The binding site on this target is a chemical patchwork. Strands present aromatic and aliphatic side chains that favor greasy partners, but acids, lysines and an arginine sit among them, so a binder must bury hydrophobic surface without stranding or repelling charge. The target is a DUF4440 domain-containing protein from Colwelliaceae. The structures and rankings described here are all model predictions, and experiments could show different binding effects.

Target sequence: MKNFLKLAVFIFCSSSPAYANEQALAELDAYWAEAERAVLEGDFAAYKASYHEDAILVSGFKNVSYPIANALARWQQGFDDTKDGKITASVEFRFSKRFHDQTTAHETGLFFYSTTDENGNKSDFIAHMDALLVKKSGKWVMMMEFQKSQASQAQWDALM

Starting binder, a minibinder of 89 residues: DDDFAFFGDDDDDDDDDDEGENKVSKKAAKRLLKTVKKLYKRHKEQEKEHVEFLFQFLLFMFKQNKLPELYKELIKFIDDNGVDVEELQ

Predicted starting complex, target first:
């Protein structure tokens, strides 16, 4: 009679920092992709929801900081015009440095913002940025967006 | 002379009459400081230069928004971690 009593070895795999980092990075990639989609589609509600209510916008162009609500109020018309098909808008992000744990992130890079107005006039703008994000109730939201200074096409191309 | 009003920071005829209403709140600034402290403690050995940039930024922002208690708190945190505040200028 063969004895099939197998001791079930219960290996307790605690989450390693590598697994937590990979999940957080994938979630952060999804965060930025959603921001890109919201801009492209003129989805203001989704874009606004990507910010913590207490988020801070910082302008290196004007050397000021203010509540994100002020920026969102200014941006809403552009989102509505995009959704209505009056203009086009798009944004792409490329990162030079990305630091995170499971609930906080600091991401540094460039954004490339492009529009076409009602007359077909195109405008491109590349800027250096820093973003601080937190995970609130399981969702990544921006705590600080720092639009630092204008960047060149060469700097954009260098980040791939 | 068109600004990037949709995504970038745009300055449309603002007379600066609403400084109190446009001010970064102490609550928001304190939350940001907590986030930066956490990132520093986790990453200081790997990305010292990058995190020290955040200190320079926060010092600037706290001064600009007249948050002296948070400014002093950040100075103490920087000093406690062996970073020279004057070299962050």
């Amino acid at each position: 009679m063969k004895n099939f009593l197998k001791l079930a070895v219960f290996i307790f795999c605690s989450s390693s920092p590598a697994y937590a980092n990979e999940q957080a990075l994938a979630e952060l990639d999804a965060y930025w992709a959603e921001a890109e989609r919201a801009v492209l589609e003129g989805d203001f509600a989704a874009y606004k929801a990507s910010y913590h209510e207490d988020a801070i916008l910082v302008s290196g162009f004007k050397n000021v900081s203010y509540p994100i609500a002020n920026a969102l109020a200014r941006w809403q018309q552009g989102f509505d015009d995009t959704k209505d098909g009056k203009i086009t808008a798009s944004v792409e992000f490329r990162f030079s440095k990305r630091f995170h744990d499971q609930t906080t992130a600091h991401e540094t890079g460039l954004f490339f913002y492009s529009t076409t107005d009602e007359n077909g006039n195109k405008s491109d703008f590349i800027a250096h940025m820093d973003a601080l994000l937190v995970k609130k109730s399981g969702k990544w939201v921006m705590m600080m967006e720092f639009q630092k200074s204008q960047a060149s096409q060469a700097q954009w191309d260098a980040l791939m | 002379d068109d600004d990037f009003a949709f995504f970038g920071d745009d300055d449309d005829d603002d007379d600066d009459d609403d400084e109190g209403e446009n001010k970064v709140s102490k609550k928001a600034a304190k939350r940001l400081l907590k986030t930066v402290k956490k990132l520093y403690k986790r990453h200081k050995e790997q990305e010292k230069e990058h995190v020290e940039f955040l200190f320079q930024f926060l010092l600037f922002m706290f001064k600009q928004n007249k948050l002296p208690e948070l400014y002093k708190e950040l100075i103490k945190f920087i000093d406690d971690n062996g970073v020279d505040v004057e070299e962050l200028q």

In the starting design, a long N-terminal loop laid Phe4, Phe6 and Phe7 near the target's Tyr113, Phe125 and Trp75 region. Two helices covered the strands. On helix 1, the binder's Arg31 and Arg42 formed salt bridges with the target's Asp54 and Asp101. On helix 2, Leu54 and Phe57 packed among Val58, His106, Leu132, Met144 and Phe146. This was the first working design.

## Design 1: F7W/D9L/K38I/Q64L

These four replacements, two in the loop and one on each helix, left predicted binding unchanged. Trp7 kept the aromatic contacts with the target's Val91, Phe93 and Phe111 and added Trp75 and Tyr113, but lost a backbone hydrogen bond to Gln147. Leu9 exchanged polar contacts with Ser59 and Tyr66 for packing on Phe61. Ile38 and Leu64 gave up hydrogen bonds to Thr103 and to the Asn63–Ser65 stretch. Greasy gains probably offset polar losses. The working design stayed as it was.

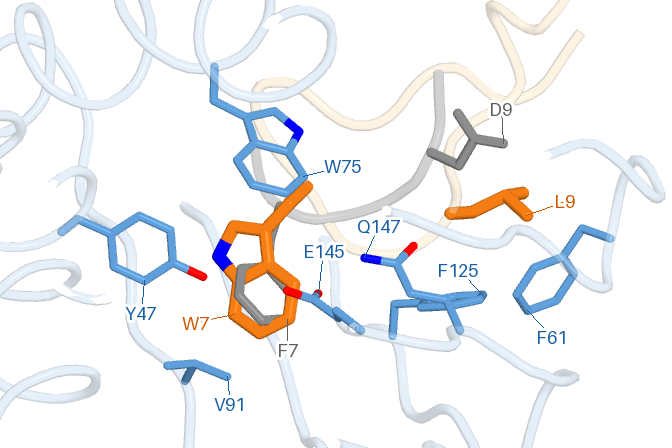
F7W and D9L, with the old side chains in gray, the new ones in orange and target residues including Trp75, Phe61 and Gln147 in blue. The close-ups each come from a single predicted structure, whose polar contacts are dashed; the text counts only contacts that most of the models share.

## Design 2: F4Y/F6H/F7P/D9E

With four neighboring loop residues replaced at once, the design ranked level with the working design, which was kept. Phe4, Phe6 and Phe7 had all packed on the target, and Asp9 had bonded to Ser59 and Tyr66; none of the four new residues held a steady contact. The model apparently gave this loop segment little weight, though the contacts do not show why.

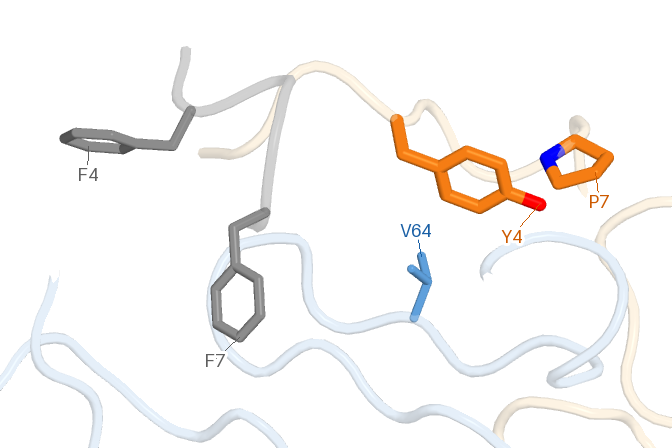
F7P and F4Y near the target's Val64, with the old binder laid onto the new pose.

## Design 3: F7R/D9E

This pair of loop replacements was computed to be neither more nor less favorable, and the working design stood. The pose shifted, and neither Arg7 nor Glu9 made a steady contact. Phe4 gained a backbone hydrogen bond to the target's Gln147, while Phe6 lost Tyr113. A charged arginine is a poor substitute for phenylalanine among aromatics, which may be why it found no place there, yet the ranking did not suffer.

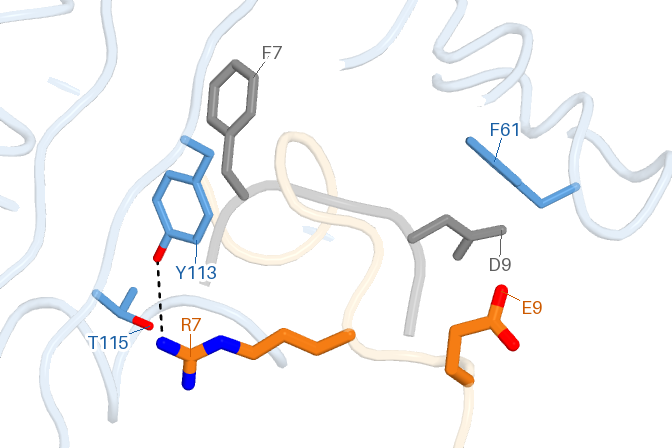
F7R and D9E near the target's Phe61, Tyr113 and Thr115, with the old binder laid onto the new pose.

## Design 4: N22R/H50M

One replacement at the end of the loop and one at the start of helix 2 left predicted binding about where it was, so neither was carried forward. Asn22 had hydrogen-bonded to the target's Asn70; Arg22 only grazed Tyr66, Pro67 and Asn70. Met50 still packed on Phe99 and His106 but lost the hydrogen bonds His50 had made to His106 and Thr108. Methionine's greasy contact may have made up for the lost polarity.

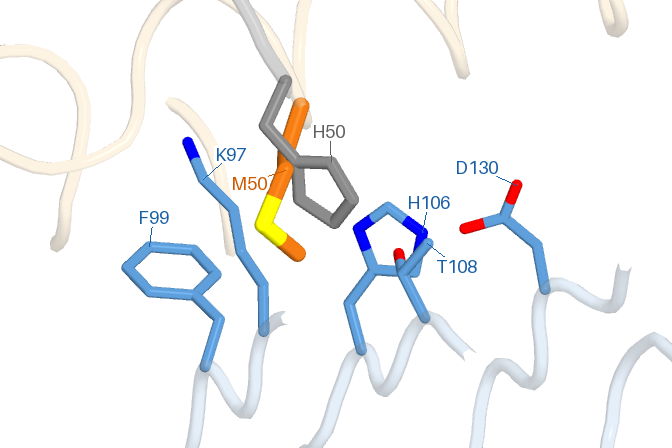
H50M beside target residues including Lys97, Phe99, His106 and Thr108.

## Design 5: Q64N

This single replacement, near the end of helix 2, made a poorer predicted binder, and the working design was retained. Gln64 had packed on the target's Val64 and hydrogen-bonded to Ser65 and to the backbone of Asn63 and Ser65. The model could not place Asn64 reliably, so its contacts cannot be read. Asparagine carries the same amide on a shorter side chain, and may not reach as well.

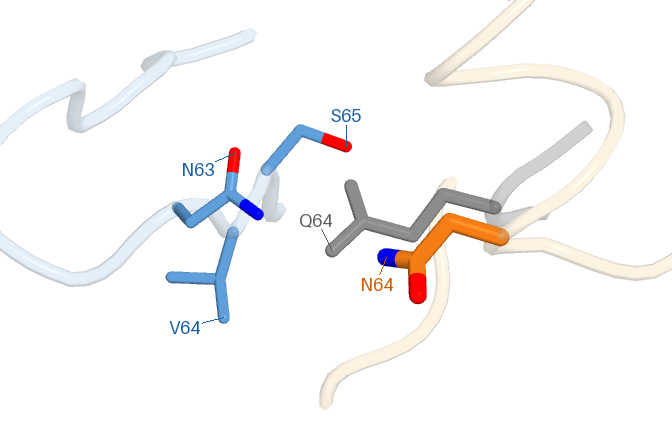
Q64N beside the target's Asn63, Val64 and Ser65.

## Design 6: A5K/E47N

The pair, one in the N-terminal loop and one in the turn between the helices, gave improved predicted binding and became the working design. Ala5 had grazed the target's Trp75; Lys5 made a backbone hydrogen bond to it. Glu47 had a salt bridge with Lys97 and packed on Phe99; Asn47 kept only the packing. Losing a salt bridge would not suggest a gain, so the contacts leave the improvement unexplained, and the two replacements cannot be separated.

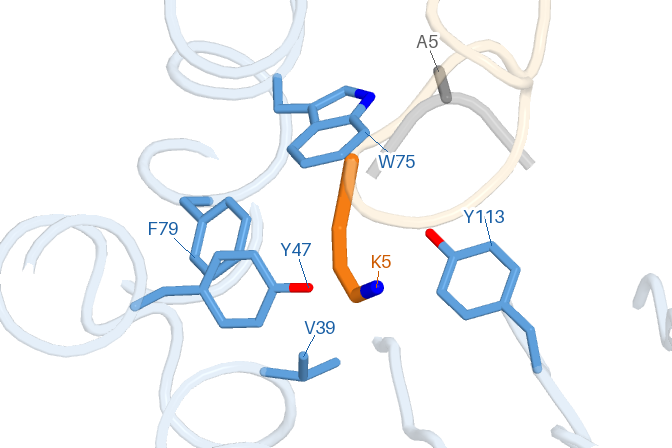
A5K near target residues including Trp75, Phe79 and Tyr113, with the old binder laid onto the new pose.

## Design 7: D2Q

Replacing this residue near the start of the loop produced no real change in predicted rank, and Asp2 was kept. Neither Asp2 nor Gln2 held a steady contact with the target. A residue this detached would be expected to matter little.

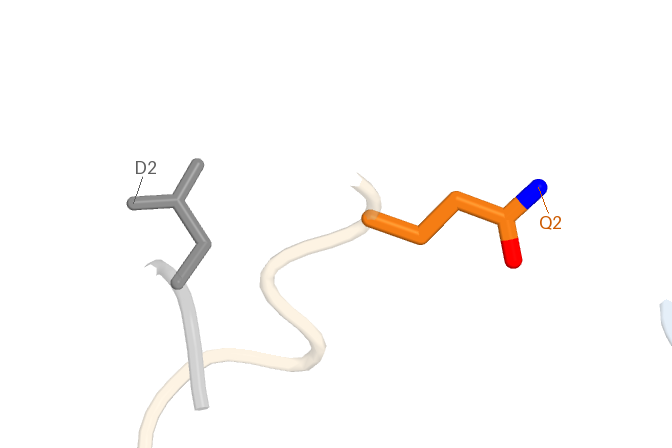
D2Q, with the old binder laid onto the new pose and no target residue close enough to draw.

## Design 8: F6I

This loop replacement ranked on a par with the working design, which was not updated. In that design Phe6 only brushed the target's Trp75. Ile6 packed on Tyr113 and made a backbone hydrogen bond to it, but the pose shifted and Phe7 lost Phe111 and Tyr113. One greasy contact seems to have been traded for another.

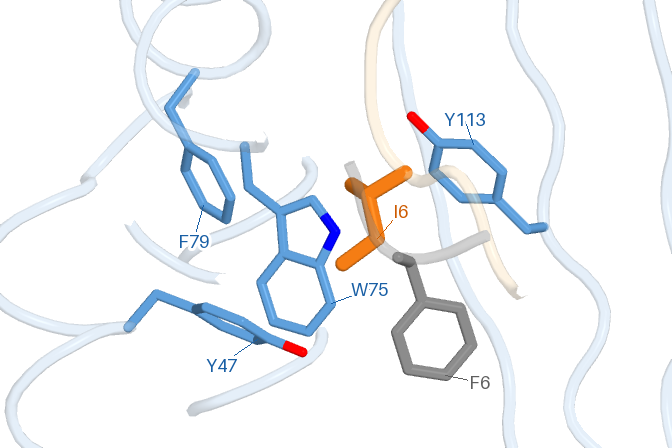
F6I near the target's Tyr47, Trp75, Phe79 and Tyr113, with the old binder laid onto the new pose.

## Design 9: K5G/N47E

Both positions changed in Design 6 were replaced again, with glycine at 5 and the original glutamate at 47, and predicted binding was reduced. The working design kept Lys5 and Asn47. Gly5 retained the backbone hydrogen bond to the target's Trp75, and Glu47 regained its salt bridge with Lys97 while still packing on Phe99. The visible contacts therefore do not account for the drop. Together with Design 6, it suggests that this salt bridge was not worth much to the model.

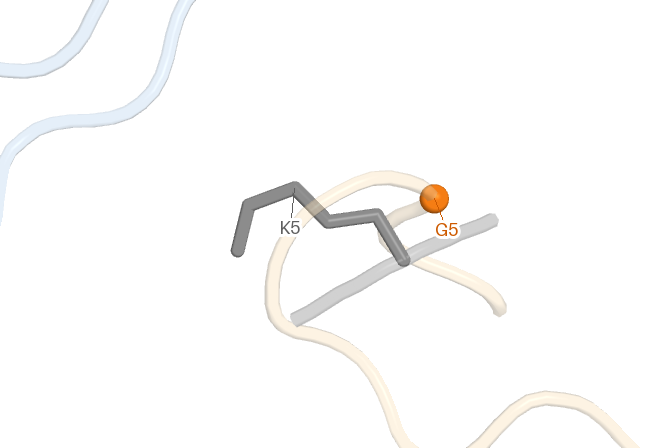
K5G, with the old binder laid onto the new pose and no target residue close enough to draw.

## Design 10: D11S/D15M

Two loop acids were replaced, and the result was an equally good predicted binder, so the working design did not change. Asp11 had lightly touched the target's Lys62; Ser11 lightly touched Arg74 instead. Asp15 had no steady partner, and Met15 just reached Val64. Such marginal contacts offered little to win or lose.

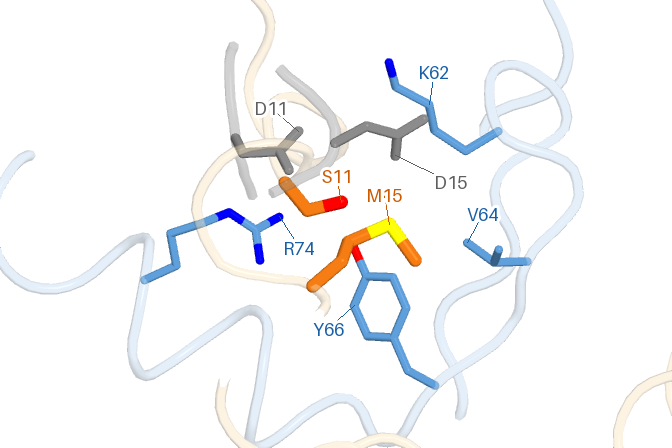
D11S and D15M near the target's Lys62, Val64, Tyr66 and Arg74.

## Design 11: F57I

This lone replacement in the middle of helix 2 ranked far higher and became the working design. Phe57 had packed on the target's Val58, Met144 and Phe146; Ile57 kept all three and added Asp130. Elsewhere, His43 now packed on Phe99 and Asn47 hydrogen-bonded to Lys97. The smaller aliphatic side chain may simply fit this greasy pocket better than the bulky ring.

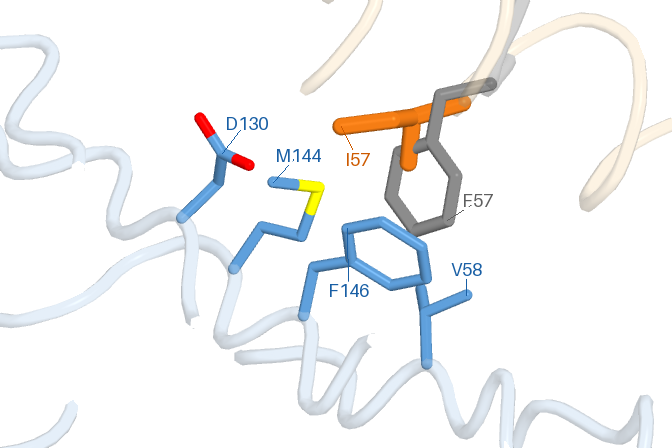
F57I among the target's Val58, Asp130, Met144 and Phe146.

## Design 12: D12V/E21M

These two loop replacements were predicted to bind no differently, and the working design carried on without them. Asp12 had no steady contact, whereas Val12 packed on the target's Val64 and Tyr66. Met21, like Glu21 before it, touched nothing steadily. New greasy contact from the loop did not register as a gain here.

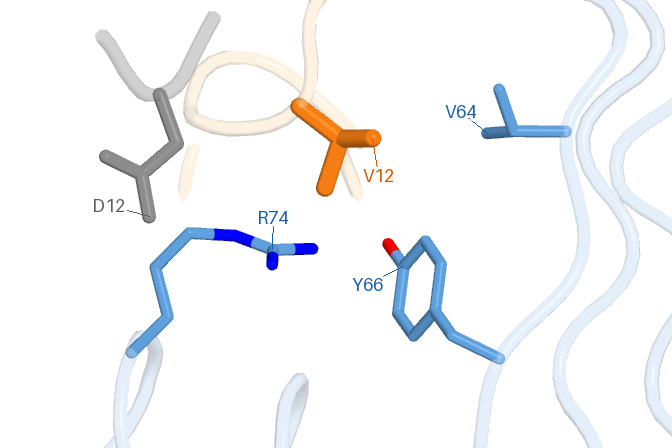
D12V near the target's Val64, Tyr66 and Arg74, with the old binder laid onto the new pose.

## Design 13: F4Y/D9E/D12L/L39M

Three loop replacements and one on helix 1 together made a better predicted binder, and all four entered the working design. Tyr4 and Glu9 held only faint contacts, with the target's Tyr113 and Arg74, where Phe4 and Asp9 had held firmer ones. Leu12 packed on Tyr66. Leu39 had packed on Phe99 and Thr104; Met39 covered Thr104, Ala105, His106 and Leu132. Methionine's long, flexible side chain may have helped, but no single replacement can be credited.

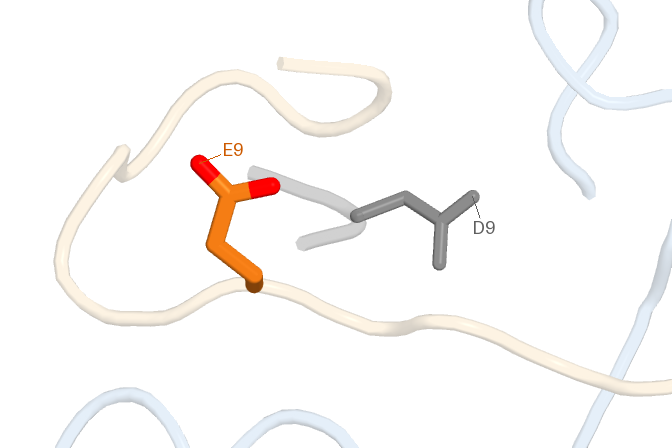
D9E, with the old binder laid onto the new pose and no target residue close enough to draw.

## Design 14: D10A

Removing this loop acid left the predicted rank essentially level, and Asp10 stayed. It had formed a salt bridge with the target's Arg74 and a hydrogen bond to Tyr66. Ala10 packed on Phe61 and Phe125 instead, while Phe6 gained Trp75, Gly78 and Phe79. The added hydrophobic contact probably balanced the lost charge pairing.

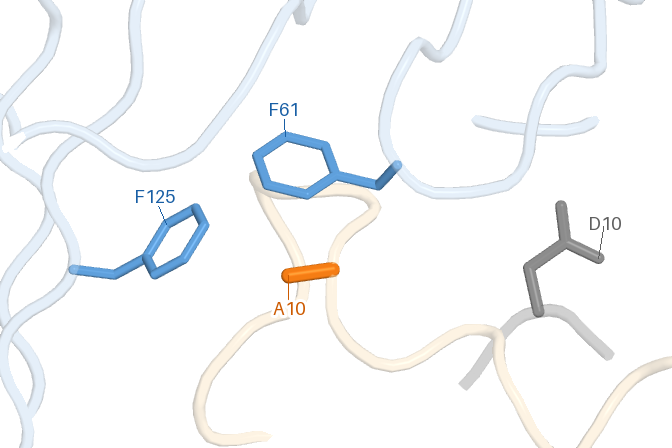
D10A near the target's Phe61 and Phe125, with the old binder laid onto the new pose.

## Design 15: A29P/L54A

With one replacement on each helix, this design was computed to be far less favorable, and the working design was retained. Ala29 had barely met the target's Ile56, while Leu54 had packed on His106 and Leu132. Neither new residue could be placed with confidence. Proline tends to disrupt helices, and alanine leaves much of leucine's greasy volume empty; either could be to blame.

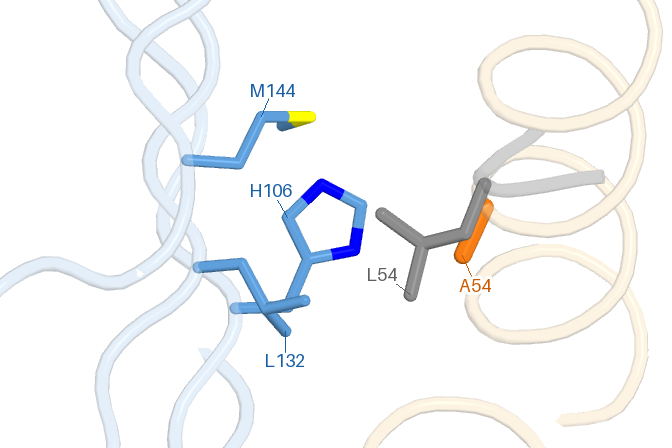
L54A near the target's His106, Leu132 and Met144.

## Design 16: Y4F/F7L/I57E/Q64N

Two loop and two helix 2 replacements ranked lower together, and none was adopted. Phe4 packed on the target's Ile87 and Thr115, and Leu7 kept Trp75 and Tyr113 while adding Val39, Tyr47 and Val91. Glu57, however, lost Val58, Met144 and Phe146 and put a negative charge near Asp130. Asn64 lost the hydrogen bond to the Asn63 backbone and merely touched Asn63. Charge repulsion is a likely contributor, but its share is unknown.

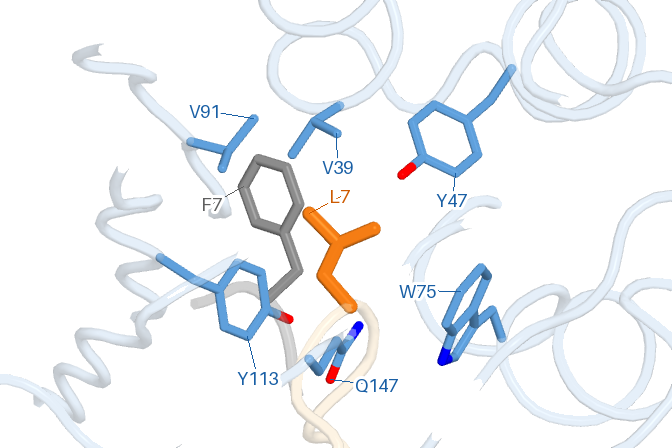
F7L near target residues including Val39, Tyr47, Trp75 and Tyr113, with the old binder laid onto the new pose.

## Design 17: H50D/M61I

This helix 2 pair improved predicted binding and was carried forward as the working design. His50 had hydrogen-bonded to the target's His106 and packed on Lys97; Asp50 formed a salt bridge with Lys97 and packed on Phe99. Ile61 kept Val58 but lost Met61's contacts with Ile56 and Ser65. Opposite charges meeting at Lys97 may explain part of the gain, though M61I came with it.

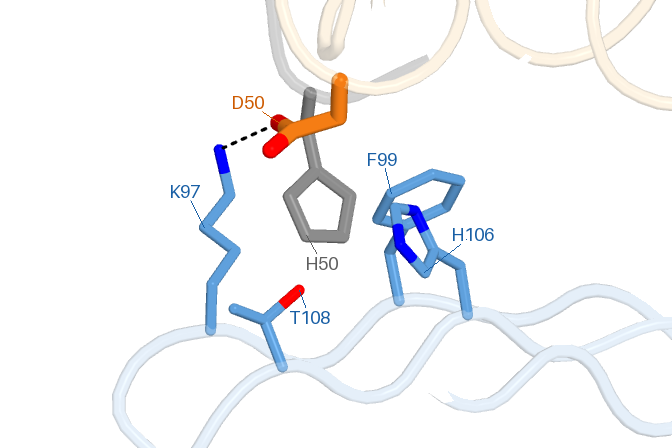
H50D beside the target's Lys97, Phe99, His106 and Thr108.

## Design 18: F7V/E9S/L12R/N47H

Three loop replacements and one in the turn between the helices brought no clear change in predicted binding, and the working design stood. Val7 lost Phe7's packing on the target's Val39, Tyr47, Trp75 and Tyr113, grazing only Phe125. Ser9 and Arg12 had no steady partners, although Leu12 had met Lys62. His47 still packed on Phe99, as Asn47 had. The lost loop contacts again seem to have carried little weight.

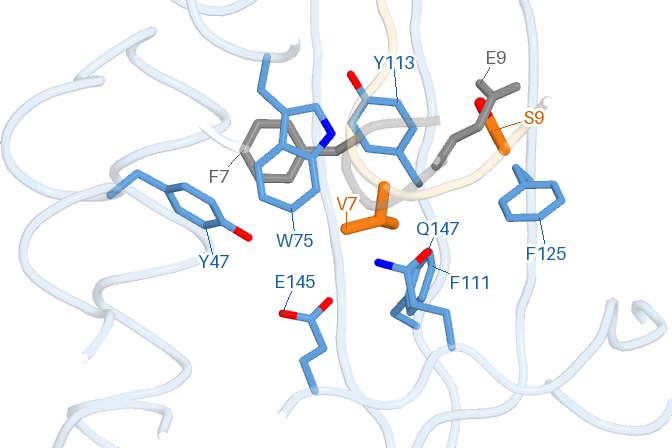
F7V and E9S near target residues including Tyr47, Trp75, Tyr113 and Phe125.

## What this target wants

The best design overall was Design 17, which also carried the replacements from Designs 6, 11 and 13. It ranked far higher than the starting design, with a confidently predicted interface.

Final binder: DDDYKFFGEDDLDDDDDDEGENKVSKKAAKRLLKTVKKMYKRHKEQNKEDVEFLFQILLFIFKQNKLPELYKELIKFIDDNGVDVEELQ

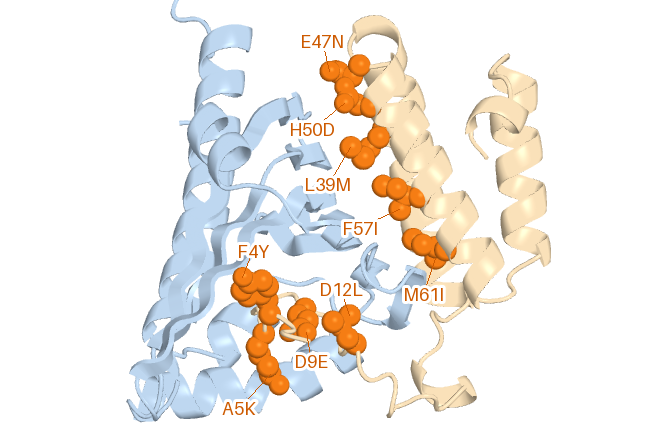
The whole final complex, with the target in pale blue, the binder in pale orange and side chains that differ from the start as orange spheres.

The predictions favor a binder that does most of its work through the helices. Position 57 carries the clearest lesson: a medium-sized aliphatic side chain, isoleucine, suits the target's Met144 and Phe146 better than phenylalanine, and an acid near Asp130 is best avoided. Position 64 wants glutamine; asparagine ranked lower alone and again in a group. Leucine at 54, against His106 and Leu132, looks worth keeping, as does an unbroken helix 1, though those two were disturbed together.

Methionine at 39 and aspartate at 50, facing Lys97, are favored more tentatively, since each arrived with other replacements. An acid near Lys97 is no general rule, because glutamate at 47 accompanied the poorer member of both pairs that tested it. Arg31 and Arg42, opposite Asp54 and Asp101, make sensible charge pairs but were never varied.

The N-terminal loop tolerated most changes, even when the aromatic contacts at position 7 disappeared. Effort there is predicted to repay less than careful fitting of helix 2.